# Designing a minibinder against an archaeal RNA 2',3'-cyclic phosphodiesterase

The starting design was a helical minibinder of 71 residues, modelled against an archaeal RNA 2',3'-cyclic phosphodiesterase. No experiment stands behind the structures or outcomes described here; all are predictions.

Target sequence: MRCFIAIDVSNFFVEALDELSKIQGLKLVSPENLHITLKFLGEVEESKVEKIYESMRQALEKFDSFSISFRGMGVFPSLRYIRVIWVGVERNRERIIEMQKALERELEKLNFKREKKFSPHLTLARVKFLREKQKILKLISKFENVEFGELRVEKVRLKKSRLTPQGPIYTTVREICLQ

Starting binder: SSPEDRALEVIDITTEELKKMVRFGLSFEAMAKRVLERVSGKSPEQIRLARLILKDVKTFIENHGHELEGL

This is the structural model for those sequences.
């Protein structure tokens, strides 16, 4: 099963998603699927789920719950070549990075490779083809300094993904509640 | 669409092309050769832009390739 570790996020981005919905070539993330990915695991055998859960428990035991804020809009990999349109994390961004590093140290013991670069972000849309780049650039400018909302990080989830014609379906396999 | 939008269509590497490269084990070199052939005979600026986009593709696959799972 295809797995990843994430923080699920409420839809603070209604206006941004509505504006993005008017641009050709984008695939918007469904509101129920909004999240911050901490670690992509790829293909995982069901027999490994308990070991992954134990790694999560060990990595996260030193973290209490905390609040984060969502601010600004950006892209990957660049403004020349846009594939992902995302919202940034501002408040406690460094705490998310620390959490991701703690997860990687434990998961490395299970032979999951460390990522070269980790940037806390929330994907709003992915680009199928780039036909209306100037419209995208205008929206990035519009939302550059917008504060979308705040979330209390209380739960970190092991998720599995199943692709369907209607898009990915994410389900929670395990969950760690922060104190 | 503008002349700039039409020029982008020539040098854009679509998500479907990226997925084929990742899914079927096509090398980055093979894709790069194909893109550079598409811009052969174009202006020096268009060729330079194509090379910058190829660098961006490599960076995207290395750092954010998992985003393709959502398409």
């Amino acid at each position: 099963m295809r797995c990843f570790i994430a923080i699920d996020v409420s839809n603070f981005f209604v206006e941004a998603l509505d504006e993005l919905s008017k641009i050709q070539g984008l695939k918007l993330v469904s509101p129920e699927n909004l999240h911050i990915t901490l670690k992509f695991l790829g293909e995982v055998e069901e027999s490994k789920v308990e070991k992954i859960y134990e790694s999560m428990r060990q990595a996260l035991e030193k973290f209490d719950s905390f609040s984060i804020s969502f601010r600004g809009m950006g892209v990957f990999p660049s403004l020349r070549y846009i594939r992902v349109i995302w919202v940034g994390v501002e408040r406690n961004r460094e705490r998310i990075i620390e959490m991701q590093k703690a997860l990687e140290r434990e998961l490395e013991k299970l032979n999951f490779k460390r990522e070269k670069k980790f940037s806390p972000h929330l994907t709003l849309a992915r680009v199928k083809f780039l036909r209306e780049k100037q419209k995208i650039l205008k929206l990035i400018s519009k939302f550059e300094n917008v504060e979308f909302g705040e979330l209390r990080v209380e739960k970190v989830r092991l998720k599995k993904s199943r692709l369907t014609p209607q898009g990915p379906i994410y389900t929670t396999v395990r969950e760690i509640c922060l104190q | 669409s503008s002349p700039e939008d039409r020029a982008l269509e020539v040098i854009d590497i679509t998500t479907e092309e990226l997925k084929k490269m990742v899914r079927f084990g096509l090398s980055f070199e093979a894709m790069a050769k194909r893109v550079l052939e598409r811009v052969s005979g174009k202006s020096p600026e268009q060729i330079r832009l194509a090379r910058l986009i190829l660098k961006d593709v490599k960076t995207f696959i290395e750092n954010h390739g998992h985003e393709l799972e959502g398409l």

The binder's first helix lay against target residues Tyr81, Arg83 and Lys128. Its third helix made most of the contacts, running from the target's Arg80 and Tyr81, past Phe76 and Val84, to Phe40 and Arg2. Each mutant was built on the best design so far and compared with it.

## 1. D56E + H66N

With D56E + H66N, the modelled interaction got weaker, and neither change was kept. The binder's Asp56 had rested against target Pro77 and Tyr81. The longer Glu56 lost both contacts, although it still hydrogen-bonded to target Ser78 and formed a salt bridge with Arg80. Asn66 touched target Phe40, as histidine had. A poorer fit at 56 is plausible, but neither change was tested alone.

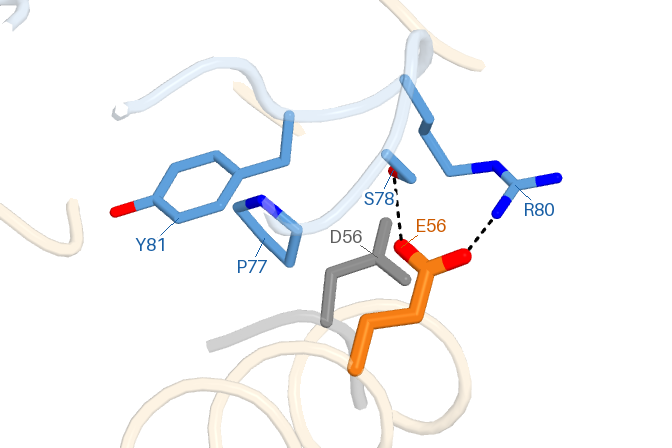
D56E beside target Pro77, Ser78, Arg80 and Tyr81, with the old side chain in gray, the new one in orange and target residues in blue. The close-ups each come from a single predicted structure, whose polar contacts are dashed; some don't hold up in repeat predictions, and the text doesn't count them.

## 2. T59I

T59I left computed binding about level and was not adopted. Neither threonine nor isoleucine at this third-helix position had a steady target contact, so the added hydrophobic surface apparently found no partner.

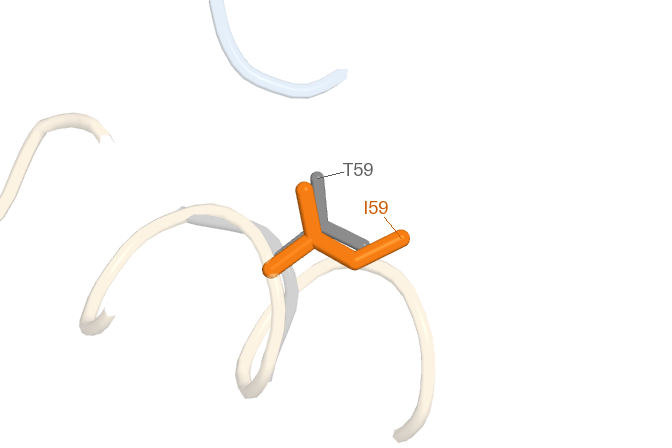
T59I, with no target residue near enough to be drawn.

## 3. E69M

The E69M mutant roughly tied in the prediction and was set aside. Glu69, late in the third helix, had paired with target Arg2 and touched Phe40. Methionine only grazed target Arg2 and Leu163, which suggests that the salt bridge was dispensable.

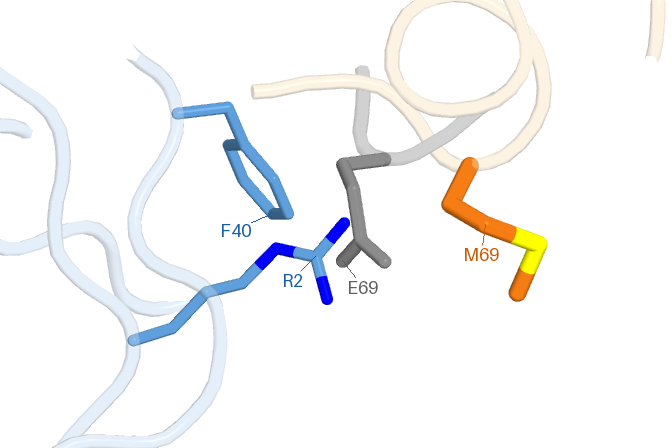
E69M near target Arg2 and Phe40.

## 4. I13L

I13L made little difference to the modelled interaction, so isoleucine stayed. In the first helix, the backbone of Ile13 had hydrogen-bonded to target Tyr81 and Arg83, whereas Leu13 held no lasting contact. Those bonds seem to have contributed little.

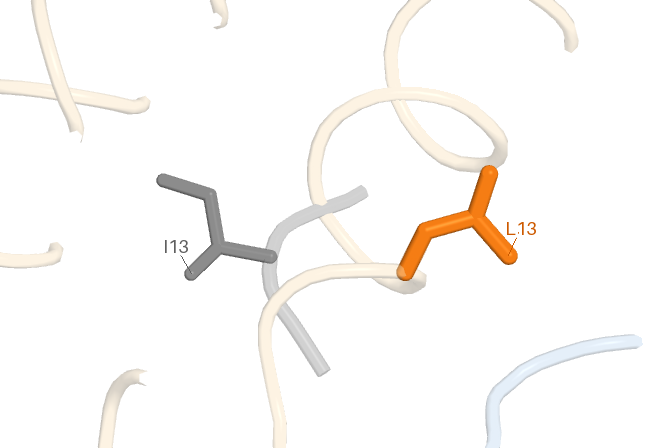
I13L, with the old binder laid onto the new pose and no target residue close enough to draw.

## 5. L49W

After L49W, computed binding was essentially unchanged, and the change was dropped. Leu49 in the third helix had only brushed target Arg80, while tryptophan settled against it. Aromatic rings can pair well with arginine, but this contact brought no evident benefit.

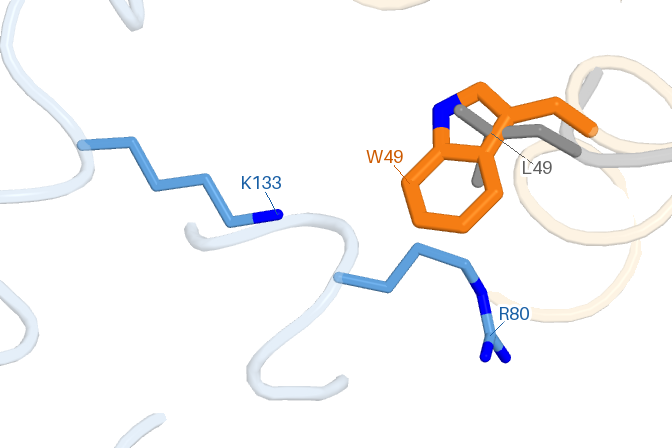
L49W with target Arg80 and Lys133.

## 6. F60R

F60R came out far behind in the prediction and was discarded. Phe60, in the middle of the third helix, had nestled among target Phe76, Pro77, Arg83 and Val84. The mutant could not be placed on the target reliably, so its contacts are unknown. A positive charge probably suited neither this largely nonpolar patch nor the nearby Arg83.

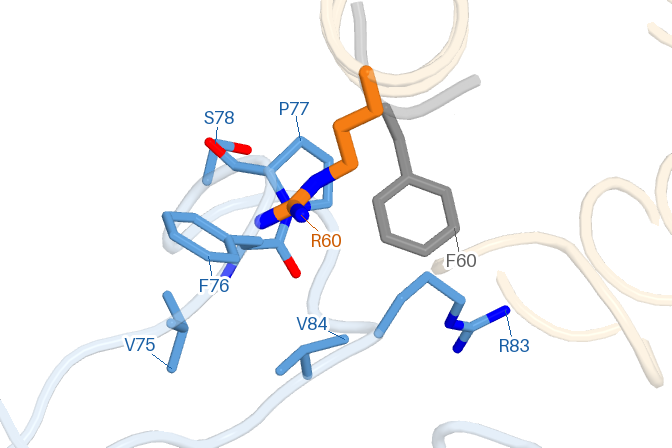
F60R laid onto the earlier design's pose, with target residues including Phe76, Pro77, Arg83 and Val84.

## 7. L71R

With L71R, the modelled interaction held about steady, and leucine was retained. The binder's terminal Leu71 had leaned on target Lys27 and Arg126. Arginine hydrogen-bonded to target Thr37 but brought its charge close to Arg126, and the two effects may have offset each other.

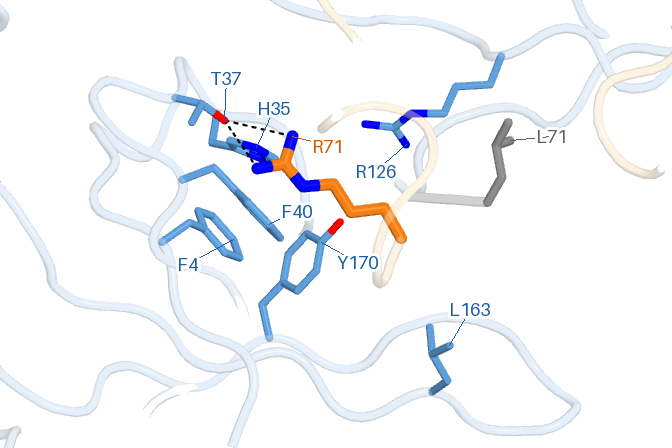
L71R, with the old binder laid onto the new pose, among target residues including Thr37, Phe40 and Arg126.

## 8. E67Y

E67Y sent computed binding sharply down and was not kept. Glu67 in the third helix had touched target Val84, hydrogen-bonded to His121 and Thr123, and formed a salt bridge with Arg126. Tyrosine kept only a backbone hydrogen bond to Arg126 from this network, instead resting on target Phe76 and His121 and bonding to the Ser119 backbone. The binder's Phe60 also lost touch with target Arg83 and Val84. The bulky, neutral ring likely both removed a well-matched charge and disturbed neighbouring packing.

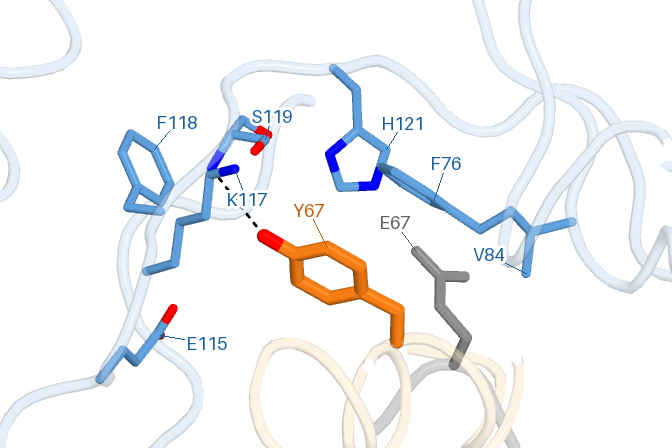
E67Y among target residues including Phe76, Val84, Ser119 and His121.

## 9. D12A

The D12A mutant came out ahead in the prediction and became the best design so far. Asp12 in the first helix had formed a salt bridge with target Arg83, while alanine made no steady contact. The contacts do not explain the gain, though alanine's greater preference for helices may have helped.

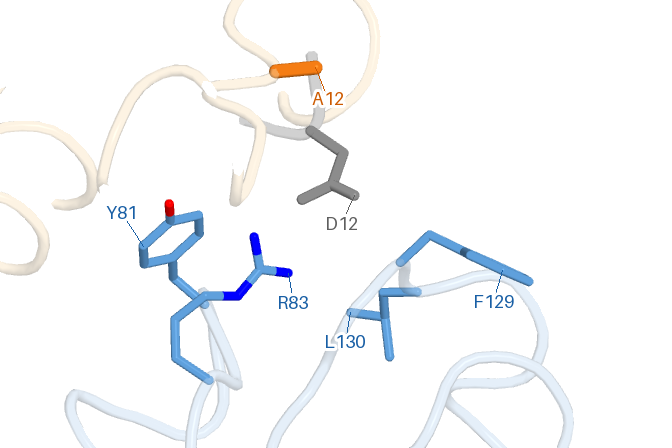
D12A near target Tyr81, Arg83, Phe129 and Leu130.

## 10. K33E

K33E neither raised nor lowered computed binding appreciably, and it was left out. This second-helix position had no consistent target contact with either residue, which probably explains why reversing its charge mattered so little.

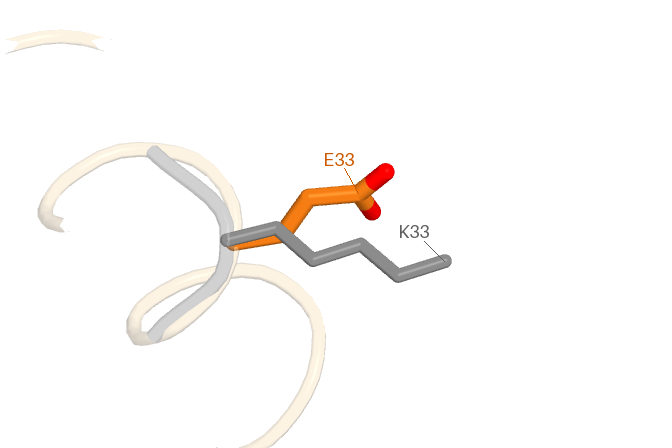
K33E, with no target residue within drawing range.

## 11. T14V + T15D

The modelled interaction got stronger with T14V + T15D, and both changes were carried forward. In the first helix, Thr14 had hardly reached target Tyr81 and Arg83, while Thr15 had hydrogen-bonded to the target backbone at Val127 and Lys128. The pose now shifted. Val14 packed against target Tyr81, and Asp15 hydrogen-bonded to that tyrosine and paired with Arg83. The binder's Ile11 also came to rest on target Tyr81 and Leu130. A nonpolar group beside the ring and an acid beside the arginine make chemical sense, but the credit cannot be divided between them.

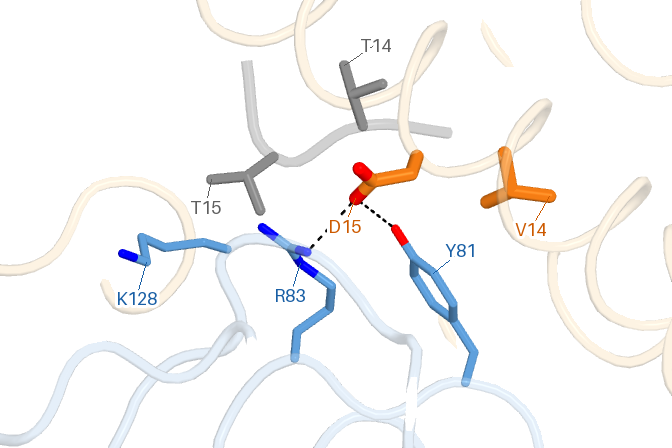
T14V + T15D, with the old binder laid onto the new pose, beside target Tyr81, Arg83 and Lys128.

## 12. I11Y

With I11Y, computed binding went up, making this mutant the best design so far. Tyrosine preserved the contacts of the binder's Ile11 with target Tyr81 and Leu130, and it also lay against Lys133 and hydrogen-bonded to it. A broad ring with a polar tip appears well suited to this partly hydrophobic, partly charged surface.

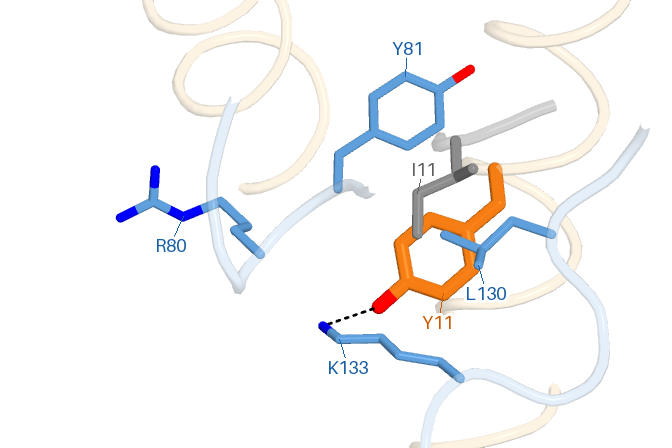
I11Y with target Arg80, Tyr81, Leu130 and Lys133.

## 13. L52D

L52D finished about even in the prediction and was not taken up. Leucine and aspartate at this third-helix position both touched target Arg80. No salt bridge appeared, so the opposite charge nearby seems to have gone unused.

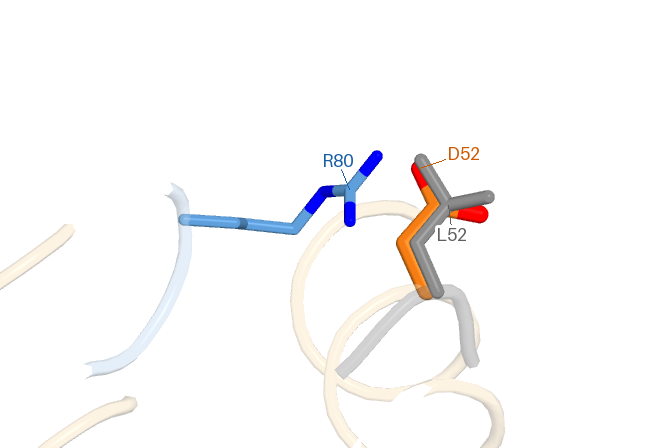
L52D beside target Arg80.

## 14. L8Q + V14T

Under L8Q + V14T, the modelled interaction became much weaker, and both changes were abandoned. The binder's Leu8 had rested on target Arg131, whereas glutamine lay against Tyr81 and Leu130. Thr14 gave up valine's contact with target Tyr81. The binder's Tyr11 also lost its packing against Tyr81 and Leu130 and its hydrogen bond to Lys133. Making two nonpolar positions polar probably unseated the first helix, though either change could have been responsible.

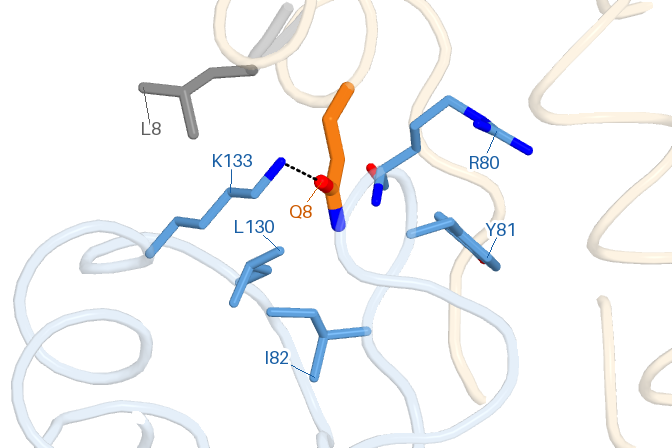
L8Q, with the old binder laid onto the new pose, near target residues including Tyr81, Leu130 and Lys133.

## 15. H66Y

Computed binding stayed much the same with H66Y, so histidine remained. His66 in the third helix had touched target Phe40, and tyrosine reached Thr37 as well. The larger ring apparently added little of value.

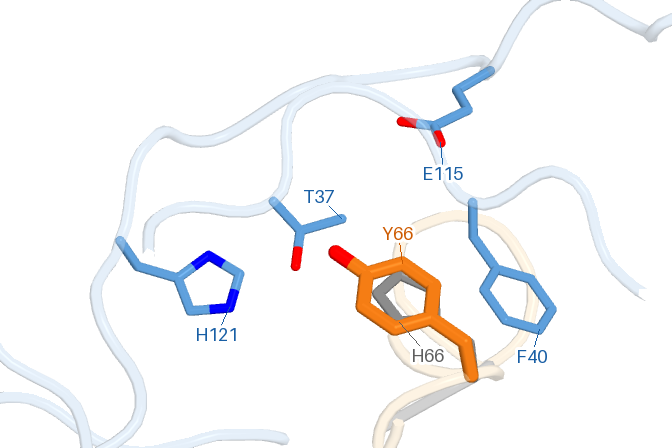
H66Y with target Thr37, Phe40, Glu115 and His121.

## What this target wants from a binder

The best design overall was mutant 12, carrying I11Y + D12A + T14V + T15D, all in the first helix. It came out far ahead of the start in the prediction, with a confidently modelled interface.

Final binder: SSPEDRALEVYAIVDEELKKMVRFGLSFEAMAKRVLERVSGKSPEQIRLARLILKDVKTFIENHGHELEGL

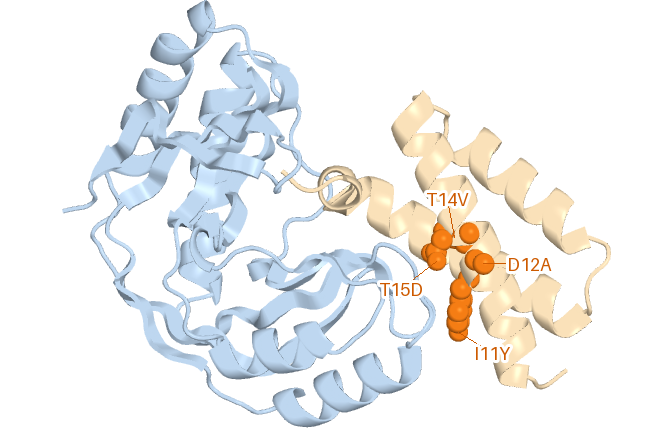
The final complex, with the target in pale blue, the binder in pale orange and the side chains that differ from the start as orange spheres.

On the binder's third helix, the predictions favor phenylalanine at 60, against target Phe76, Pro77, Arg83 and Val84, and glutamate at 67, facing target His121, Thr123 and Arg126. Only one replacement was tried at each, but arginine at 60 and tyrosine at 67 are the clearest things to avoid. More tentatively, the short acid Asp56 suits target Ser78 and Arg80.

On the first helix, they favor tyrosine at 11, spanning target Tyr81, Leu130 and Lys133, and alanine over aspartate at 12. They also favor the pairing of nonpolar Val14 against target Tyr81 with acidic Asp15 against Arg83, and they argue against making binder positions 8 and 14 polar together. Extra bulk at 49 or 66 and altered charge at 33, 52, 69 or 71 offered no clear predicted gain.